# Design review: a minibinder against Staphylococcus ComK

The binder covered a surface of the Staphylococcus competence protein ComK made up of a strand, several loops and part of a helix, with tyrosines prominent among the residues it touched.

Target sequence: MIPHNSYHLLYIQTLQHSEHKTKCCFSTYDMVLPFPIKKVLIYYFEQHNQSYLQRLKLAKRLLAINKLVPLYISDQVVLFPIKHQRAPLQTYINALTIIGLTSTTNGVIITFENNIQLHVDEPYSLIYKKWQESTLLYHLVQKTMQIY

Starting binder, 72 residues: MSEEELTPEEIRRAAKRFEELLEKLAEETATEEEVEELERIMESSRTARRMFRGVRKPVKEMIEEWRRRRRR

The two are predicted to dock like this:
Amino acid sequence: MIPHNSYHLLYIQTLQHSEHKTKCCFSTYDMVLPFPIKKVLIYYFEQHNQSYLQRLKLAKRLLAINKLVPLYISDQVVLFPIKHQRAPLQTYINALTIIGLTSTTNGVIITFENNIQLHVDEPYSLIYKKWQESTLLYHLVQKTMQIY
Amino acid sequence: MSEEELTPEEIRRAAKRFEELLEKLAEETATEEEVEELERIMESSRTARRMFRGVRKPVKEMIEEWRRRRRR
């Protein structure tokens, strides 16, 4: 049996002992790439004929925010960061694949489709807020595409 | 011709092999045969083309750089 969402990107993150490397986790597989996370993001945008900088500016305007800005890549991928851009360890999470959040003593467990989980050392309110903002961004971009 | 879908196990195996070969390329320990295998993996099936779509271009650039260094 072939799973339907096998290629759905769930999250990407900087490898803890090598900031030149990025882990990309998909529904069925993961892989570690020898590229810094910003380079991975730029390549994903290029594959969808999008500019990272343009999508960053768009999200800032539509959401009226300036920090931890979600990024619309495609109708299947909206990534939000949970760390400042200058932090050495970065994590970007695909909001469209989250099915649950569970508060823990030391952070939040994010549950994705296929019951894959990621623990993040950030407050529940932050993750929930970013999930909401990313979902809103998704709808705002879709609405904008409808107008044109 | 390459319309087959890979099973979940085949997908994981392809991803693991890709990661291994790419690491060797980045560390400059890959053989020519291994670099050729890396090129093949990315294009070997419809599934593989989907799996590696986001990274195909930068990996091809790494391969070109690797080959240029070997020619001097």
């Amino acid at each position: 049996m072939i799973p339907h969402n096998s290629y759905h990107l769930l999250y990407i993150q900087t490898l803890q002992h090598s900031e030149h490397k990025t882990k990309c986790c998909f529904s069925t597989y993961d892989m570690v790439l020898p590229f810094p996370i910003k380079k991975v993001l730029i390549y994903y945008f290029e594959q969808h004929n999008q500019s990272y900088l343009q999508r960053l500016k768009l999200a800032k305007r539509l959401l009226a925010i300036n920090k931890l800005v979600p990024l619309y890549i495609s109708d299947q991928v909206v990534l939000f960061p949970i760390k400042h851009q200058r932090a050495p360890l970065q994590t970007y999470i695909n909001a469209l694949t989250i099915i649950g959040l569970t508060s823990t003593t030391n952070g939040v467990i994010i549950t994705f489709e296929n019951n894959i989980q990621l623990h993040v050392d950030e407050p529940y309110s932050l993750i929930y807020k970013k999930w909401q903002e990313s979902t809103l961004l998704y709808h705002l971009v879709q609405k904008t595409m409808q107008i044109y | 011709m390459s319309e087959e879908e890979l099973t979940p196990e085949e997908i994981r195996r392809a991803a693991k092999r890709f990661e291994e070969l790419l690491e060797k390329l980045a560390e400059e320990t890959a053989t020519e045969e291994e670099v050729e295998e890396l090129e093949r993996i990315m294009e070997s099936s419809r599934t593989a083309r989907r799996m590696f779509r986001g990274v195909r271009k930068p990996v091809k650039e790494m391969i070109e750089e690797w080959r240029r260094r070997r020619r001097r």

All structures and binding effects described here were predicted by computation, and none was measured in a laboratory.

At the start, the binder's first helix lay along the target's strand and flanking loops, from Thr28 to Pro34. Its third helix ran from target Tyr7, across the strand, to Phe35, Tyr43 and Gln47. Each trial applied mutations chosen by a script to the best design so far.

## Around target Tyr29 and along the binder's third helix

Trial 1 combined Ile11→Met and Arg53→Lys. In the binder's first helix, Ile11 had rested against target Thr28 and Tyr29, while in the third, Arg53 had hydrogen-bonded to the backbone of target Gln47. This form was predicted to perform better than the starting design, and both mutations were carried forward. Met11 kept the old contacts and also reached target Ser6 and Tyr7, whereas Lys53 only grazed Gln47. Target Thr28 gained packing from binder Pro8 and a backbone hydrogen bond from Arg12, while binder Pro58 left target Phe35. Methionine's flexible reach may have helped, but neither mutation was tested alone.

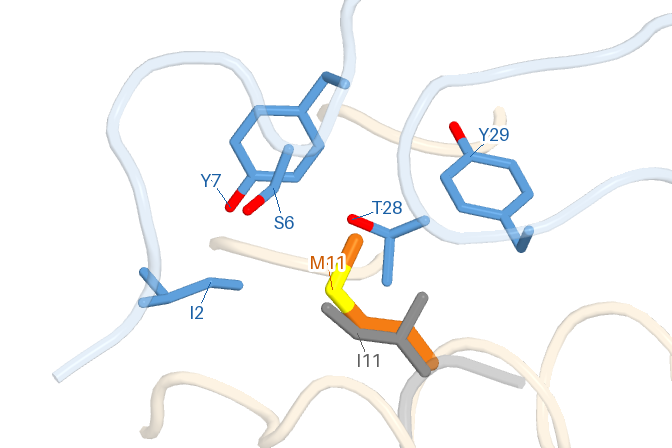
Binder Ile11→Met, with the old side chain gray, the new one orange, and target Ile2, Ser6, Tyr7, Thr28 and Tyr29 blue. Here and below, any dashes link polar atoms that lie close in one sampled model; the text follows the consensus of the predictions, so the two can differ.

Trial 2 made Ala15→Arg in the first helix, where the alanine's methyl group had sat against target Tyr29. Predicted binding trailed far behind that of the best design so far. The binder could not be placed reliably on the target, perhaps because a long, charged side chain did not fit where a methyl had.

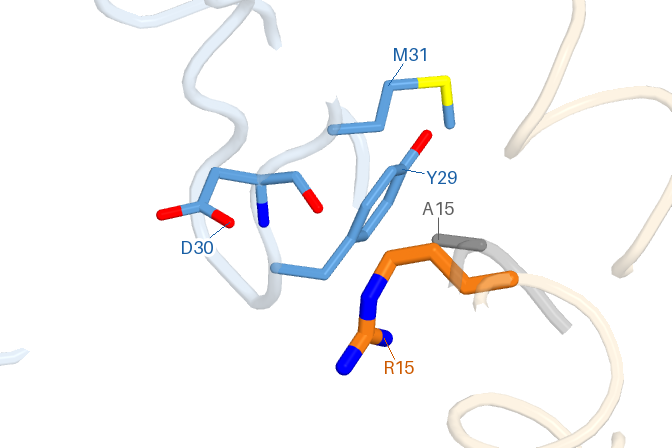
Binder Ala15→Arg beside target Tyr29, Asp30 and Met31.

Trial 3 paired Thr47→Asn with Val55→Ala in the third helix. Thr47 had leaned on target Tyr7, and Val55 had brushed target Leu33. The pair was classed as sharply reducing predicted affinity. No dependable binding arrangement emerged, so contacts could not explain the loss or assign it to either mutation.

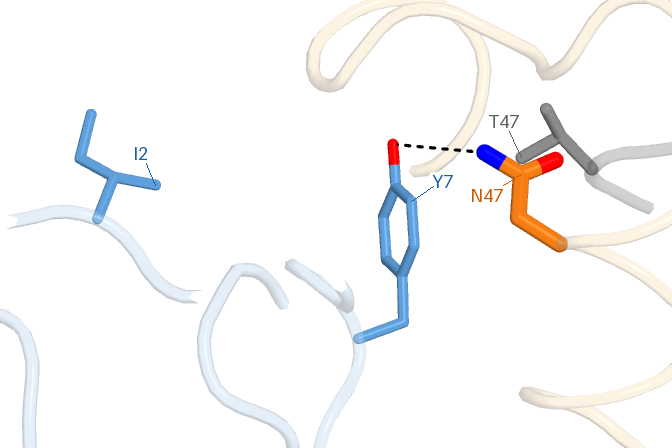
Binder Thr47→Asn with target Ile2 and Tyr7.

Trial 4 introduced Ala15→Met and Pro58→Lys, replacing residues that had touched target Tyr29 and Tyr43, respectively. Versus the best design so far, this variant was expected to be much the weaker binder. Its position on the target was uncertain. Crowding at binder position 15 would fit the arginine result, though the lysine may also have contributed.

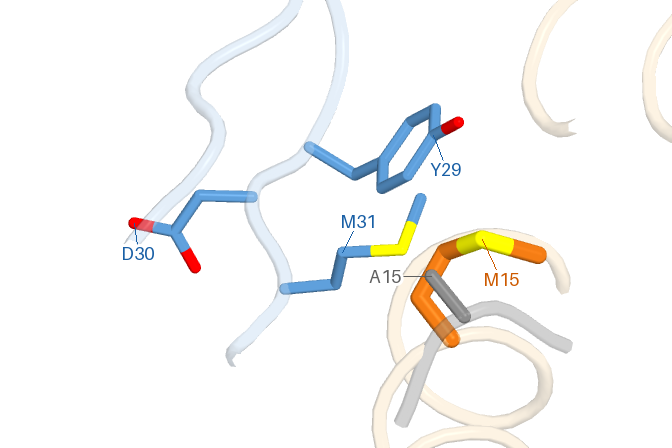
Binder Ala15→Met near target Tyr29, Asp30 and Met31.

Trial 5 tested Met62→Ala, farther along the third helix, where the methionine had lain against target Phe35. With this mutation, binding was predicted to weaken. Ala62 made no lasting target contact. Binder Pro58 and Val59 now met Phe35, and Lys57 met target Tyr43, but binder Pro8 lost target Thr28 and Met11 lost target Ser6. The new contacts apparently did not make up for removing a long nonpolar side chain from the aromatic ring.

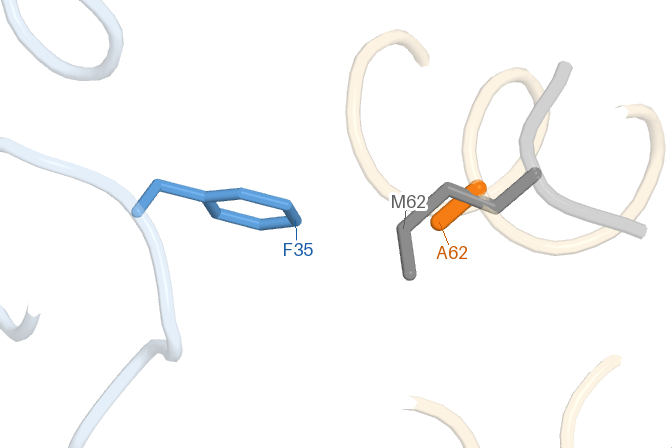
Binder Met62→Ala beside target Phe35.

Trial 6 made Ala15→Leu at the contact with target Tyr29. Computed binding was greatly reduced, and no trustworthy placement was found. Since leucine is uncharged, size seemed a likelier problem at this position than charge alone.

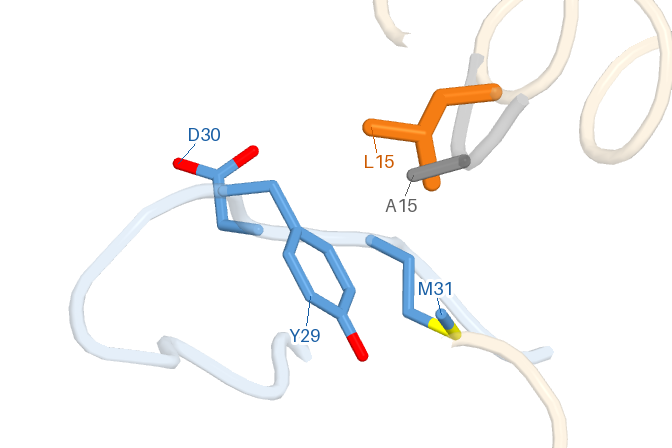
Binder Ala15→Leu with target Tyr29, Asp30 and Met31.

Trial 7 combined Met11→Tyr and Lys53→Ile. Met11 had spanned target Ser6, Tyr7, Thr28 and Tyr29, while Lys53 had only skimmed target Gln47. This form was predicted to perform far worse than the best design so far. The binder shifted, leaving Tyr11 against only Tyr29 and putting Ile53 on target Tyr44. A rigid ring may have been unable to bridge the loops as methionine did, but the two mutations' effects could not be separated.

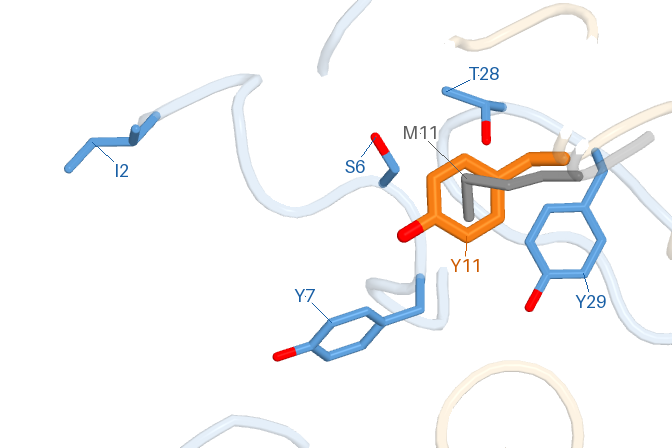
Binder Met11→Tyr with target Ile2, Ser6, Tyr7, Thr28 and Tyr29.

Trial 8 tried Ala15→Tyr, putting an aromatic ring where the methyl had met target Tyr29. Modelled binding fell well short of that of the best design so far. The complex had no reliable geometry. Aromatic rings can stack favorably, but the helix probably lay too close to Tyr29 to admit another.

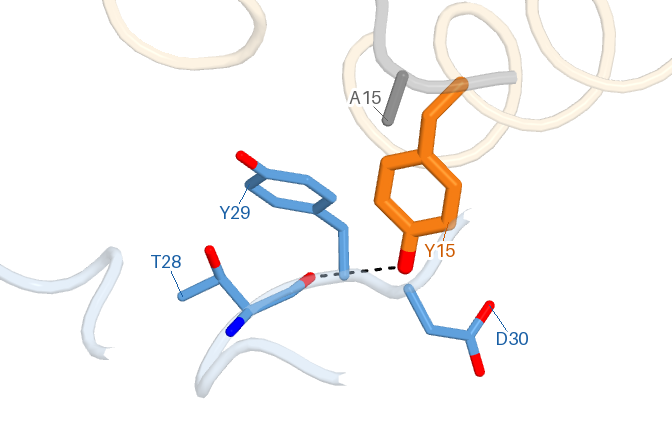
Binder Ala15→Tyr near target Thr28, Tyr29 and Asp30.

Trial 9 made Thr47→Ser where the threonine had been nestled against target Tyr7. The mutation was classed as roughly neutral for predicted affinity, and threonine was retained. Ser47 kept the packing and hydrogen-bonded to Tyr7, as threonine had in the starting design. Both residues carry a hydroxyl, so threonine's extra methyl appeared to matter little.

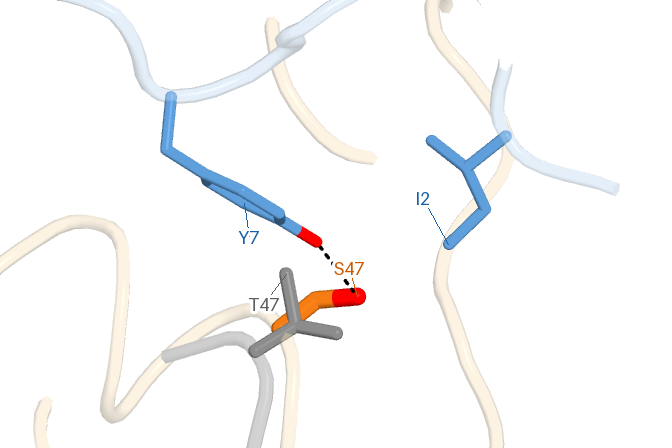
Binder Thr47→Ser beside target Ile2 and Tyr7.

## The target helix at Tyr43 and Tyr44

Trial 10 introduced Gly54→Val in the third helix, where the glycine had made only glancing contact with target Tyr43 and Gln47. Versus the best design so far, the variant was predicted to be the stronger binder, and Val54 was carried forward with Met11 and Lys53. The valine settled against target Tyr43 and Tyr44, probably filling space beside their rings that glycine had left empty.

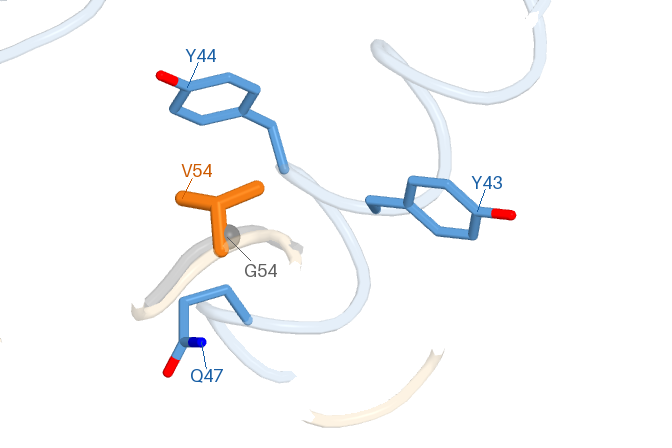
Binder Gly54→Val with target Tyr43, Tyr44 and Gln47.

Trial 11 made Val54→Arg at that contact with target Tyr43 and Tyr44. The binder's hold was expected to weaken, so valine stayed. Arg54 touched target Tyr44 and Gln47 but not Tyr43. Binder Thr47 lost a hydrogen bond to target Tyr7, and Lys53 lost its packing against Gln47. A compact nonpolar group seemed to suit the tyrosines better than a long, charged one.

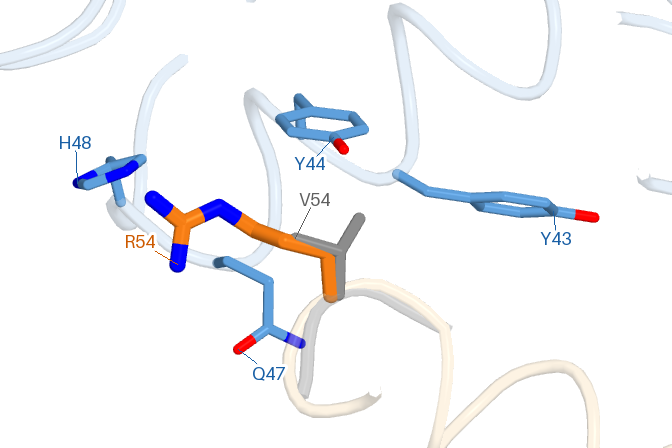
Binder Val54→Arg with target Tyr43, Tyr44, Gln47 and His48.

## The target strand and its flanking loops

Trial 12 applied Ala15→Arg to the design now carrying Val54, in which the alanine still rested on target Tyr29. Predicted binding dropped steeply. This time the arginine could be placed against Tyr29, but binder Met11 lost target Tyr7 and Thr28, and binder Pro8 also lost Thr28. This suggested that bulk at position 15 pushed the neighboring stretch of helix away.

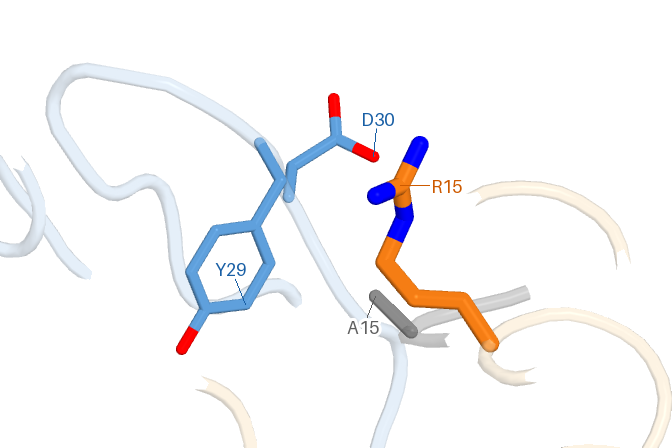
Binder Ala15→Arg beside target Tyr29 and Asp30.

Trial 13 paired Leu22→Phe in the first helix with Phe52→Met in the third. Leu22 had covered target Pro34 and Phe35, and Phe52 had pressed against target Met31. In the prediction, this form performed far worse than the best design so far. Phe22 kept leucine's contacts and added target Leu33, while Met52 scarcely reached Met31. Looser packing at Met31 or crowding by the new ring could have been responsible; neither mutation was isolated.

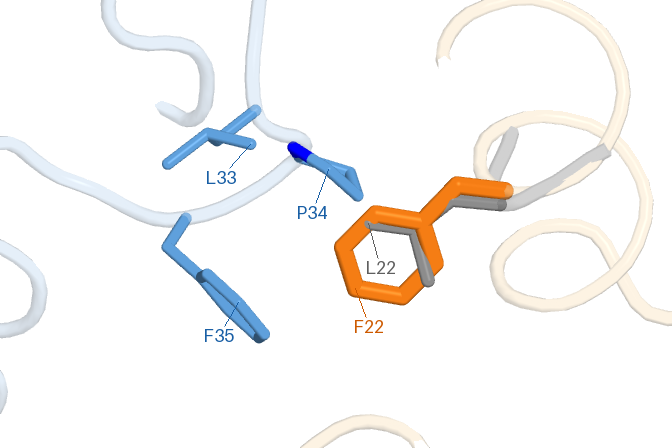
Binder Leu22→Phe with target Leu33, Pro34 and Phe35.

Trial 14 reversed a charge in the first helix with Glu19→Lys. The glutamate had lain against target Val32 and hydrogen-bonded to its backbone. Computed binding lagged far behind that of the best design so far. Lys19 formed a salt bridge with target Asp30 and touched Met31, but the Val32 bond disappeared and the binder moved. Binder Val54, Val55 and Lys57 found new contacts, while Pro8, Met11 and Arg12 lost interactions with target Thr28 or Tyr29. Unlike glutamate, lysine's side chain cannot accept a hydrogen bond from a backbone NH, and the salt bridge apparently did not compensate.

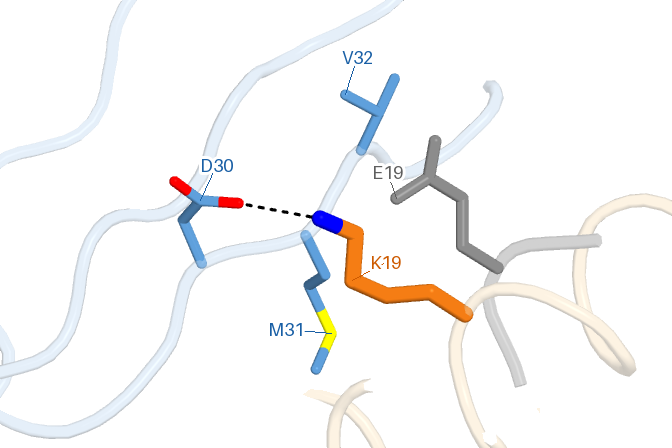
Binder Glu19→Lys near target Asp30, Met31 and Val32.

Trial 15 combined Leu22→Met, at the contact with target Pro34 and Phe35, and Phe52→Tyr, at the contact with target Met31. The pair was classed as lowering predicted affinity. Both new residues kept the same partners, so the contacts did not explain the decline.

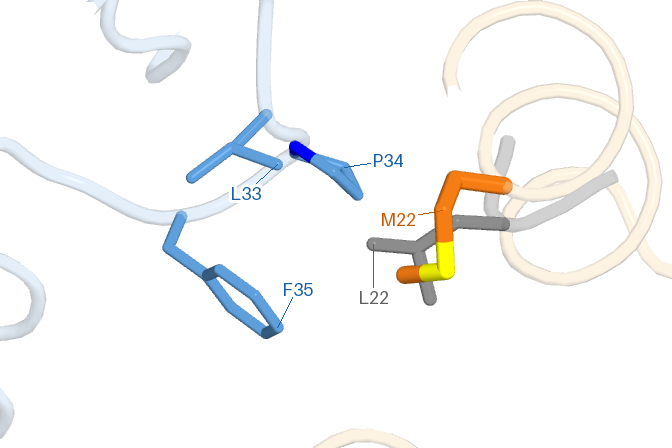
Binder Leu22→Met beside target Leu33, Pro34 and Phe35.

Trial 16 made Glu19→Ile, replacing the residue that had touched target Val32 and bonded to its backbone. Versus the best design so far, this was modelled as a far weaker binder. It could not be positioned with confidence. Isoleucine, like lysine, lacks a side-chain acceptor, which supported the inference that the backbone hydrogen bond mattered.

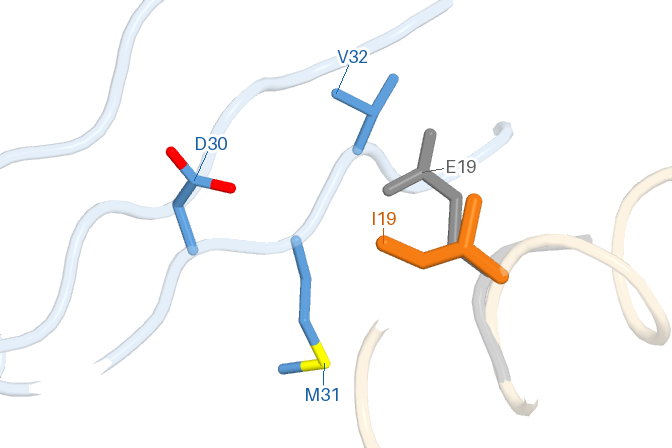
Binder Glu19→Ile with target Asp30, Met31 and Val32.

## Target Phe35 and Tyr7

Trial 17 tested Val55→Trp in the third helix, where the valine now sat against target Phe35. Binding was predicted to remain about the same, and valine was kept. Trp55 spread across target Cys24, Met31, Leu33, Phe35, Val40, Tyr43 and Tyr44. Binder Phe18 also reached target Leu33 and Val54 reached target Gln47, while binder Thr47 lost its hydrogen bond to target Tyr7. The cost of accommodating the large ring may have offset the broader packing, though the contacts did not establish this.

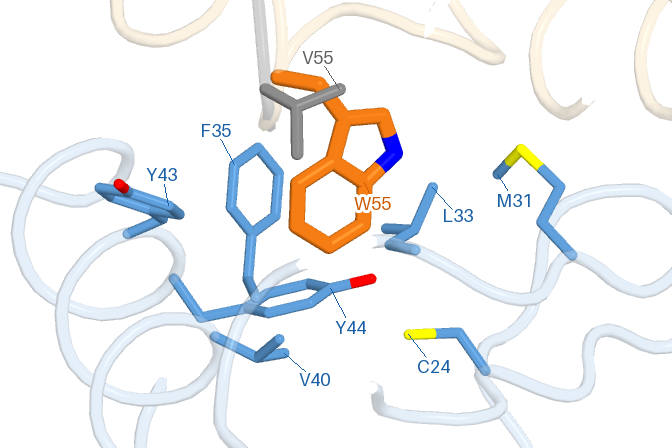
Binder Val55→Trp with target Cys24, Met31, Leu33, Phe35, Val40, Tyr43 and Tyr44.

Trial 18 made Arg50→Leu in the third helix, where the arginine had lain alongside target Tyr7. Predicted binding was essentially unchanged, and arginine was retained. Leu50 also met Tyr7, suggesting that this contact relied more on the side chain's hydrocarbon portion than on its charge.

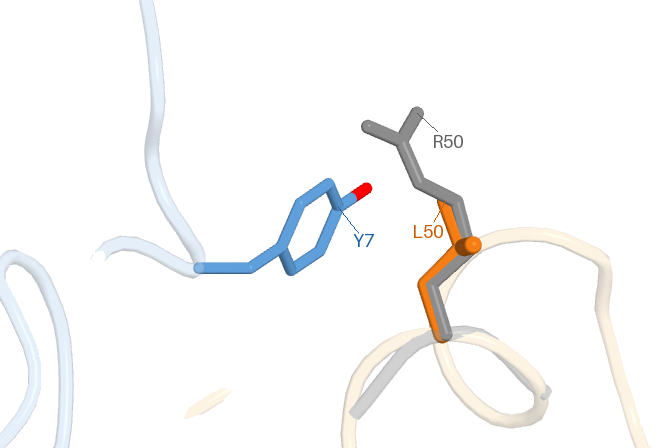
Binder Arg50→Leu beside target Tyr7.

## The whole interface

The best design overall came from trial 10 and carried Ile11→Met, Arg53→Lys and Gly54→Val. It was predicted to bind far better than the starting design, with a confidently modelled interface.

Final binder: MSEEELTPEEMRRAAKRFEELLEKLAEETATEEEVEELERIMESSRTARRMFKVVRKPVKEMIEEWRRRRRR

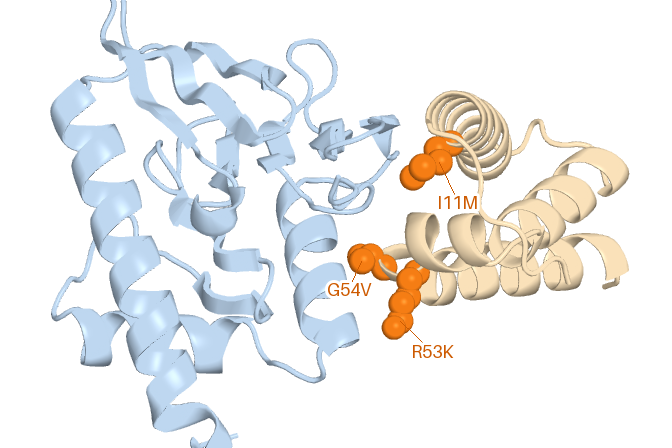
The final complex, with the target pale blue, the binder pale orange, and side chains that differ from the start as orange spheres.

On the binder's first helix, the predictions favored a small residue, alanine, at position 15 against target Tyr29, and glutamate at 19 to hydrogen-bond to the backbone of target Val32. Flexible Met11 bridged the target loops bearing Tyr7 and Tyr29, although its benefit was seen only together with Lys53.

On the third helix, they favored a compact nonpolar residue at 54 against target Tyr43 and Tyr44, and methionine over alanine at 62 against target Phe35. Binder Leu22 and Phe52, covering target Pro34, Phe35 and Met31, were preferred to both replacement pairs. There was more latitude elsewhere in the binder: serine at 47, leucine at 50 and tryptophan at 55 were each tolerated without clear gain.

The predictions argued against enlarging binder position 15, giving up the acceptor at 19, putting arginine at 54 or trimming 62 to alanine. Neither a new salt bridge nor wider contact was enough to raise predicted affinity. They favored nonpolar packing against the target's aromatic rings that left the first helix seated closely along the strand.